# Designing a minibinder for a LexA DNA-binding domain protein

A histidine stands out among the polar and basic residues of one helix in the target, a LexA repressor DNA-binding domain-containing protein from Peptoclostridium.

Target sequence: MYGRSCEEYCSETLRSDMIVFIRECQSMGYCPSRKEIGAKVGRAPSVVNKHLHRMANDGVLELKGVRRIEFL

Starting minibinder, 81 residues: SISFEEYLAEQYELMEDYPPAEQRVFRAFLEELAALVRRGASRGEFDRLFARWRRRAEGLSPEGQEFMDAMIDLFIDLFLN

Predicted structure:
């Protein structure tokens, strides 16, 4: 398993896992923190934060204030 | 998109789970980054800063190195691309 192609594949899987978890939490009326998302997907909160911002830039979601995430 | 001040607030919150010695390294990086932002530094100045701090981060735990890389990557994504 090498470099760039592994990272690209893992990034797509990571997005999907994060989205599924965030939507599950939101269906229960709960907005998970970056730390909680990280614990679920097995990644550091800083990595989670980076990917949340990338998803926002790509138009998948909006980040609103402290923890609010709105899917588009 | 977020402001640079909001970017800083996020990094300060996220670093709290790291050892104090590593937090000092992260704070020093962010202070230098903020100085470059305030004076309107060139992309080349930012790139040199990033290279220096990625090298300094080699002395941190693997988790600390990952955090340094994440801070740099995010700043580039938000403000330089």
């Amino acid at each position: 398993m090498y470099g760039r192609s592994c990272e690209e594949y893992c990034s797509e899987t990571l997005r999907s896992d994060m989205i599924v978890f965030i939507r599950e939490c939101q269906s229960m009326g709960y907005c998970p923190s970056r730390k909680e998302i990280g614990a679920k997907v097995g990644r550091a909160p800083s990595v989670v934060n980076k990917h949340l911002h990338r998803m926002a830039n790509d138009g998948v979601l909006e980040l609103k204030g402290v923890r609010r995430i709105e899917f588009l | 998109s977020i402001s640079f001040e909001e970017y800083l607030a996020e990094q300060y919150e996220l670093m709290e789970d790291y050892p104090p010695a590593e937090q000092r390294v992260f704070r020093a990086f962010l202070e230098e980054l903020a100085a470059l932002v305030r004076r309107g530094a060139s992309r080349g100045e930012f790139d040199r800063l990033f290279a220096r701090w990625r090298r300094r981060a080699e002395g941190l735990s693997p988790e600390g190195q990952e955090f340094m890389d994440a801070m740099i990557d995010l700043f580039i994504d938000l403000f330089l691309n």

All structures and binding effects here are computed predictions, not experimental findings. Each design changes the binder and is compared with the parent, the best design so far.

## 1. Glu10Lys and Phe67Leu

Do Glu10Lys and Phe67Leu leave the binder's affinity intact?

Prediction: No, affinity drops. The changes lie in helices 1 and 4. Neither this design nor the start docks reliably, so contacts cannot explain the loss. The start remains the parent.

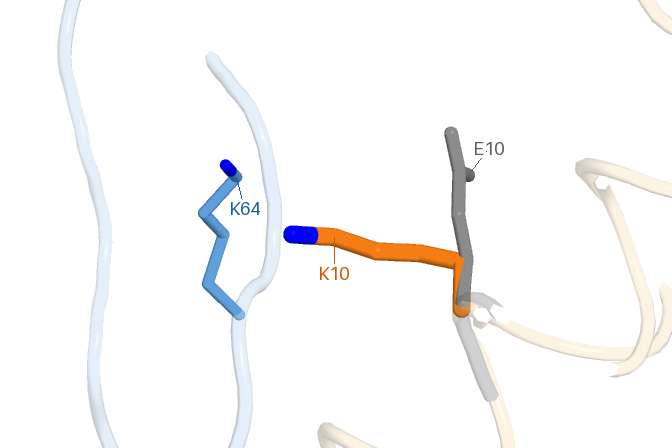
Glu10Lys and target Lys64, with the old binder overlaid on the new pose (old side chain gray, new one orange, target residues blue). These views use one predicted model apiece and draw its polar contacts as dashes; some don't hold up in repeat predictions, and the text doesn't count them.

## 2. Leu78Asn

Say we engineer Leu78Asn into the binder. Gain, loss, or no real change in binding?

Prediction: A large gain. The binder now takes a definite position, with Asn78 in helix 4 hydrogen-bonding to target Asn57. Leucine cannot make that bond, so the amide may help anchor the helix. This becomes the parent.

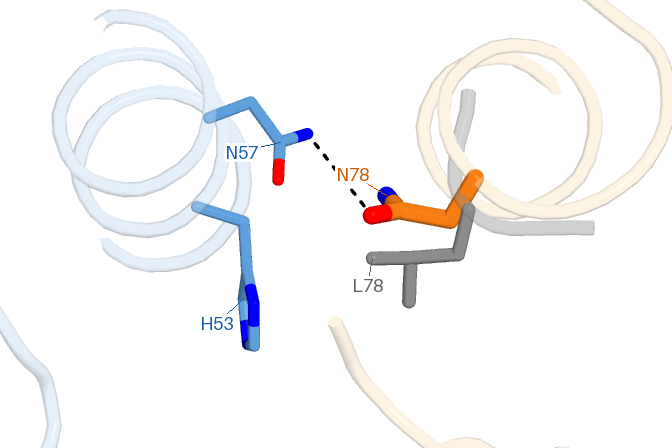
Leu78Asn with target His53 and Asn57.

## 3. Asp77Tyr

Is Asp77Tyr harmful or helpful?

Prediction: Harmful, apparently. Asp77 in helix 4 forms a salt bridge with target Arg54, whereas tyrosine rests against that arginine and hydrogen-bonds to target Asn57. Binder Glu10 and Glu13 gain contacts, but Leu14, Asp17 and Glu66 lose some. The new contacts seem not to repay the lost charge pairing, and the parent stays.

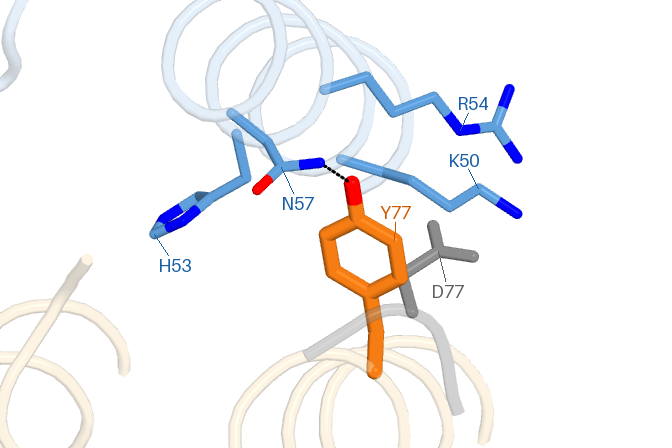
Asp77Tyr with target Lys50, His53, Arg54 and Asn57.

## 4. Glu66Gln

What would you expect Glu66Gln to do to the strength of binding, if anything?

Prediction: Probably weaken it greatly. Glu66 in helix 4 pairs with target Arg43 and lies against target Val47. Glutamine is similar in size but neutral, and the variant has no dependable placement, suggesting that the charge matters. The change is dropped.

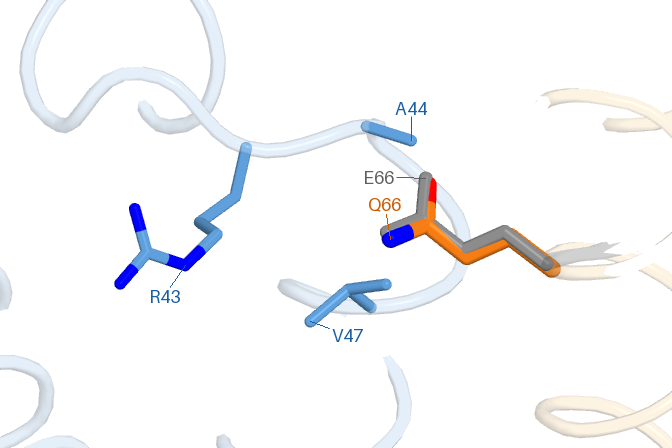
Glu66Gln with target Arg43, Ala44 and Val47.

## 5. Ala70Thr

Is the Ala70Thr variant predicted to strengthen or weaken binding to the target?

Prediction: Strengthen it. Ala70 in helix 4 touches target Ser46, and the larger threonine also reaches target Lys50. This fuller fit may outweigh the loss of binder Glu66's salt bridge and of binder Asp73's packing against Lys50. Thr70 is carried forward.

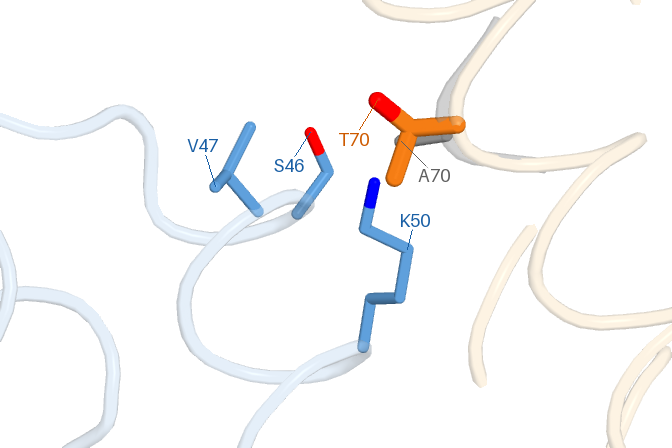
Ala70Thr with target Ser46, Val47 and Lys50.

## 6. Ile2Tyr

Does Ile2Tyr leave the binder's affinity intact?

Prediction: No, affinity actually increases. Both side chains at this loop position lie against target His53. Elsewhere, binder Glu66 regains its salt bridge to target Arg43, while binder Glu10 stops packing against His53, so the benefit may be indirect. This design becomes the parent.

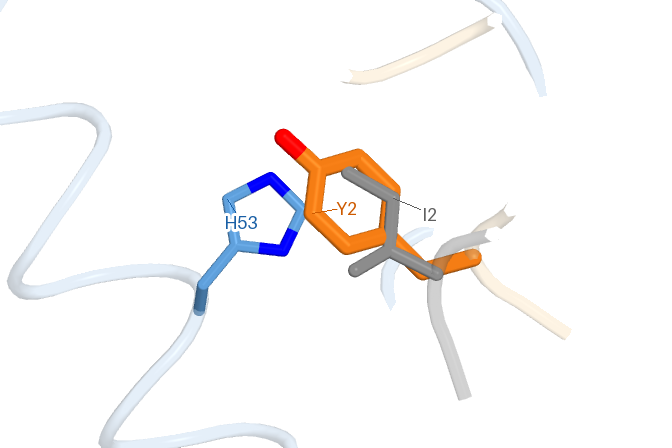
Ile2Tyr with target His53.

## 7. Tyr2Leu

Say we put Tyr2Leu into the binder. Gain, loss, or no real change in binding?

Prediction: No real change. Leucine meets target His53 as tyrosine does, so an aromatic ring seems unnecessary. The contacts do not explain why isoleucine fares less well. The parent keeps Tyr2.

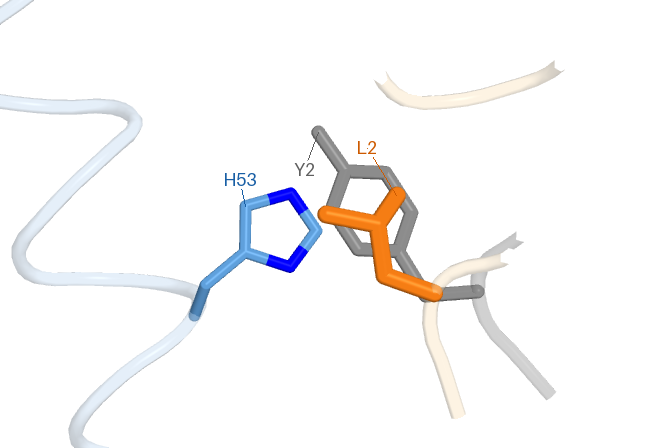
Tyr2Leu with target His53.

## 8. Tyr18Glu

Is Tyr18Glu harmful or helpful?

Prediction: Neither, apparently. Tyr18, in a binder loop, only grazes target Ala44 and Ser46, and glutamate finds no lasting partner. There seems to be little to lose here, and the parent is unchanged.

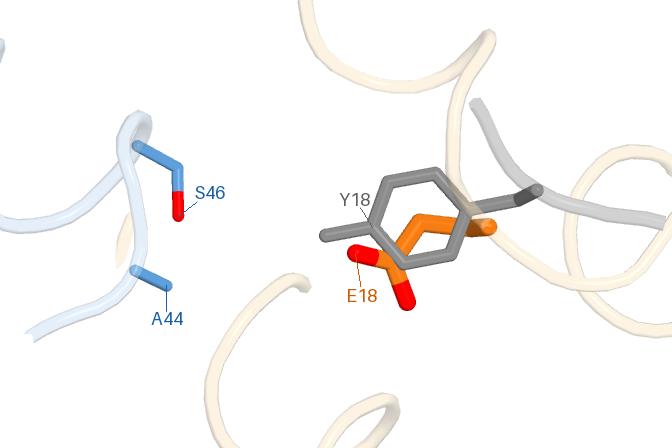
Tyr18Glu with target Ala44 and Ser46.

## 9. Leu14Thr

What, if anything, would you expect Leu14Thr to do to binding strength?

Prediction: Probably weaken it sharply. Leu14 in helix 1 sits against target Pro45 and Ser46, and with threonine the binder no longer docks reliably. The shorter, more polar side chain likely covers this patch poorly. Leu14 stays.

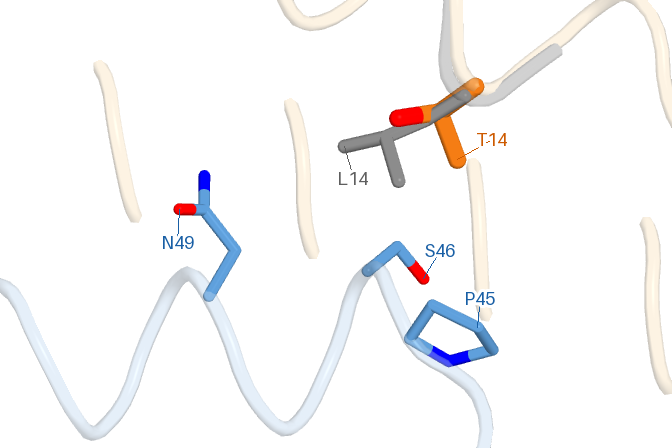
Leu14Thr overlaid on the parent's pose, with target Pro45, Ser46 and Asn49.

## 10. Asp77Tyr

On the current parent, is Asp77Tyr predicted to strengthen or weaken binding?

Prediction: Weaken it considerably. Tyrosine trades the salt bridge with target Arg54 for packing against Arg54 and Asn57, and binder Glu66 again loses its bridge to target Arg43. Losses on two different parents suggest that position 77 prefers an acid. The change is discarded.

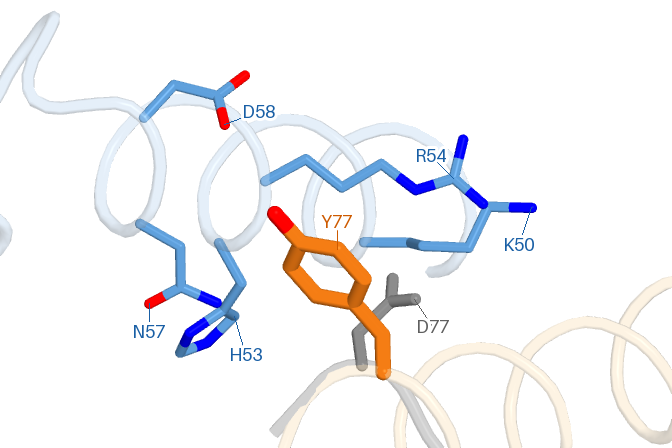
Asp77Tyr with target Lys50, His53, Arg54, Asn57 and Asp58.

## 11. Leu74Tyr

Does Leu74Tyr leave the binder's affinity intact?

Prediction: No, affinity drops steeply. Leu74 in helix 4 rests on target His53, while the variant has no well-defined binding position. Tyrosine may be too bulky or polar for this spot. The parent stands.

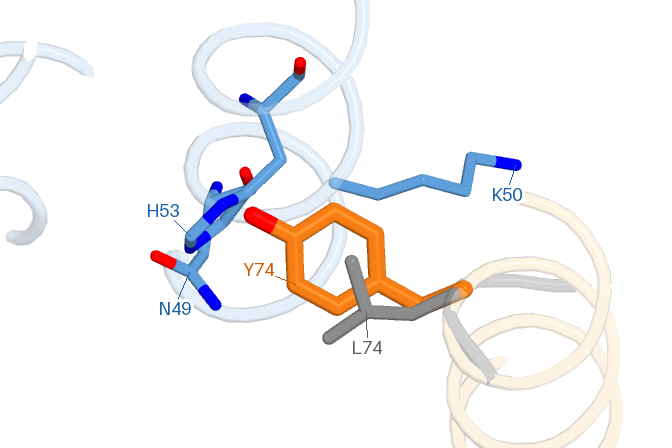
Leu74Tyr overlaid on the parent's pose, with target Asn49, Lys50 and His53.

## 12. Glu10Asp and Leu14Phe

Say we engineer both Glu10Asp and Leu14Phe into the binder. Gain, loss, or no real change?

Prediction: Gain. In helix 1, Glu10 hydrogen-bonds to target Asn49 and His53, whereas the shorter Asp10 forms a salt bridge with target Arg34. Phe14 keeps leucine's contacts with target Pro45 and Ser46, and its broad ring also reaches Arg34 and Asn49. Binder Tyr2 gains a hydrogen bond to Asn49, and binder Thr70 now touches target Val47.

Charge pairing and wider packing may both contribute, but neither change is tested alone. Both enter the parent.

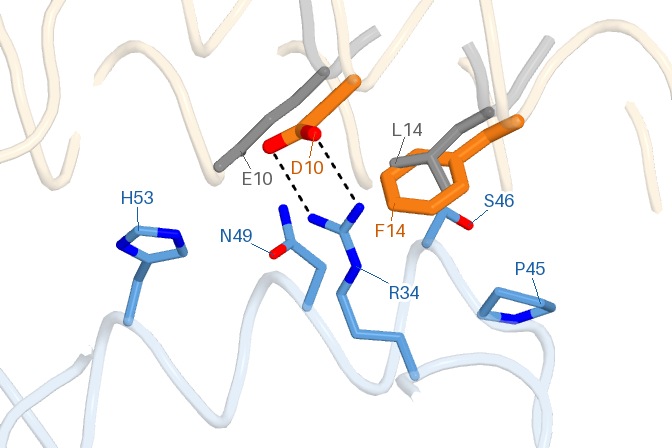
Leu14Phe and Glu10Asp with target Arg34, Pro45, Ser46, Asn49 and His53.

## 13. Asp73Tyr

Is Asp73Tyr harmful or helpful?

Prediction: Harmful, apparently. Asp73 in helix 4 forms a salt bridge with target Lys50. Tyrosine instead lies against target Lys50 and Arg54, hydrogen-bonding to the latter. Binder Asp77 gains a hydrogen bond to target Asn57, while binder Thr70 loses touch with target Val47. The charge pair appears worth more than the added contacts, and Asp73 stays.

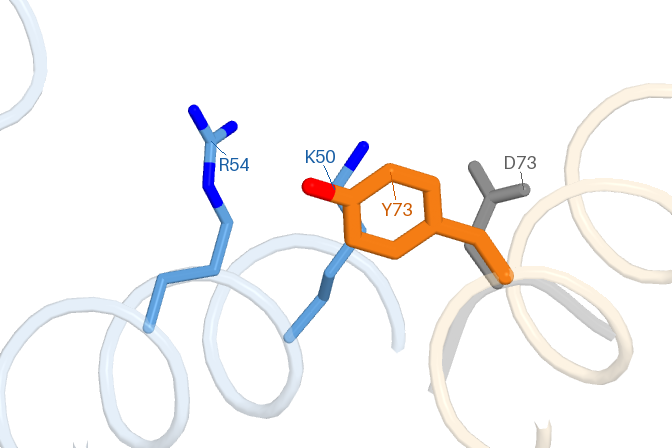
Asp73Tyr with target Lys50 and Arg54.

## 14. Asp17Asn

What would you expect Asp17Asn to do to binding, if anything?

Prediction: Probably weaken it greatly. Asp17 in helix 1 only brushes target Pro45, and asparagine makes no consistent contact, so direct contacts explain little. However, binder Asp10, Glu13 and Phe14 all lose their hold on target Arg34, with Asp10 turning to target Asn49. The negative charge may help orient helix 1 against this basic surface. The parent is kept.

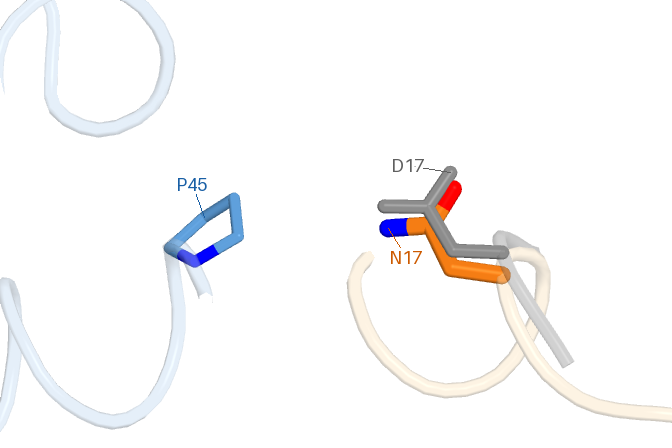
Asp17Asn with target Pro45.

## 15. Thr70Gly

Is the Thr70Gly variant predicted to strengthen or weaken binding?

Prediction: Weaken it severely. Binder Thr70 fits against target Ser46, Val47 and Lys50, but glycine only skims the first two. Helix 1 gains contacts with target Lys35 and Asn49 yet loses its salt bridges to target Arg34, and binder Asn78 loses its hydrogen bond. Glycine probably leaves a gap and may loosen helix 4. Thr70 stays.

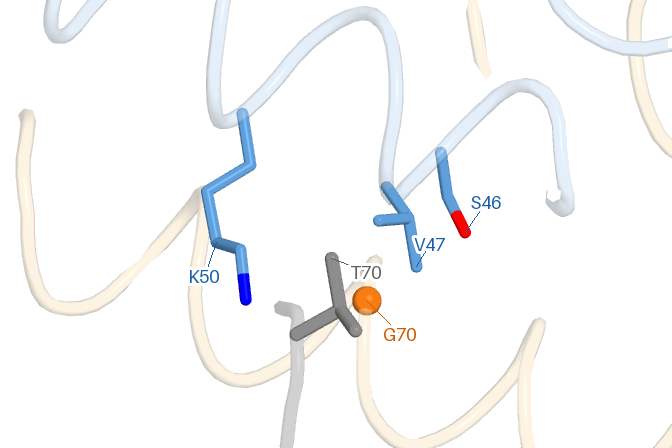
Thr70Gly with target Ser46, Val47 and Lys50.

## 16. Phe14Gln

Does Phe14Gln leave the binder's affinity intact?

Prediction: No, affinity falls sharply. Binder Phe14 covers target Arg34, Pro45, Ser46 and Asn49, and with glutamine no reliable complex emerges. Like the threonine result, this suggests that position 14 needs hydrophobic bulk. The parent keeps Phe14.

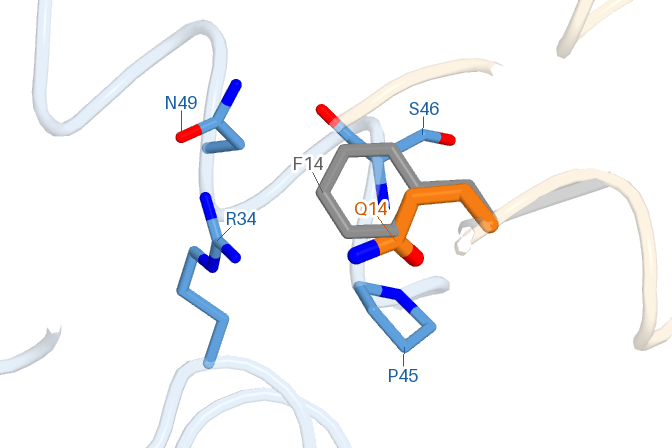
Phe14Gln overlaid on the parent's pose, with target Arg34, Pro45, Ser46 and Asn49.

## What this target wants

The best overall is design 12, predicted to bind far better than the start. It carries Ile2Tyr, Glu10Asp, Leu14Phe, Ala70Thr and Leu78Asn.

Final sequence: SYSFEEYLADQYEFMEDYPPAEQRVFRAFLEELAALVRRGASRGEFDRLFARWRRRAEGLSPEGQEFMDTMIDLFIDNFLN

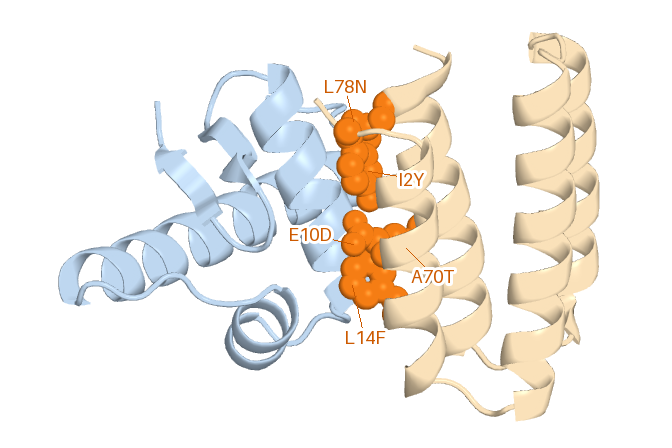
The final complex, with the target pale blue, the binder pale orange and side chains that differ from the start as orange spheres.

The predictions favor acids facing the target's basic residues: binder Asp10 and Glu13 opposite Arg34, Glu66 opposite Arg43, Asp73 opposite Lys50, and Asp77 opposite Arg54. They also favor binder Asp17, despite its scant contact.

Among these charges, they favor well-fitted packing: a large hydrophobic residue at binder position 14, threonine at 70, leucine at 74, and tyrosine or leucine at 2. Binder Asn78 adds a hydrogen bond to target Asn57. Binder Phe67 touches target Ser46 but is never changed alone.

They disfavor neutral amides at binder positions 17 and 66, tyrosine at 73, 74 or 77, polar residues at 14, and glycine at 70.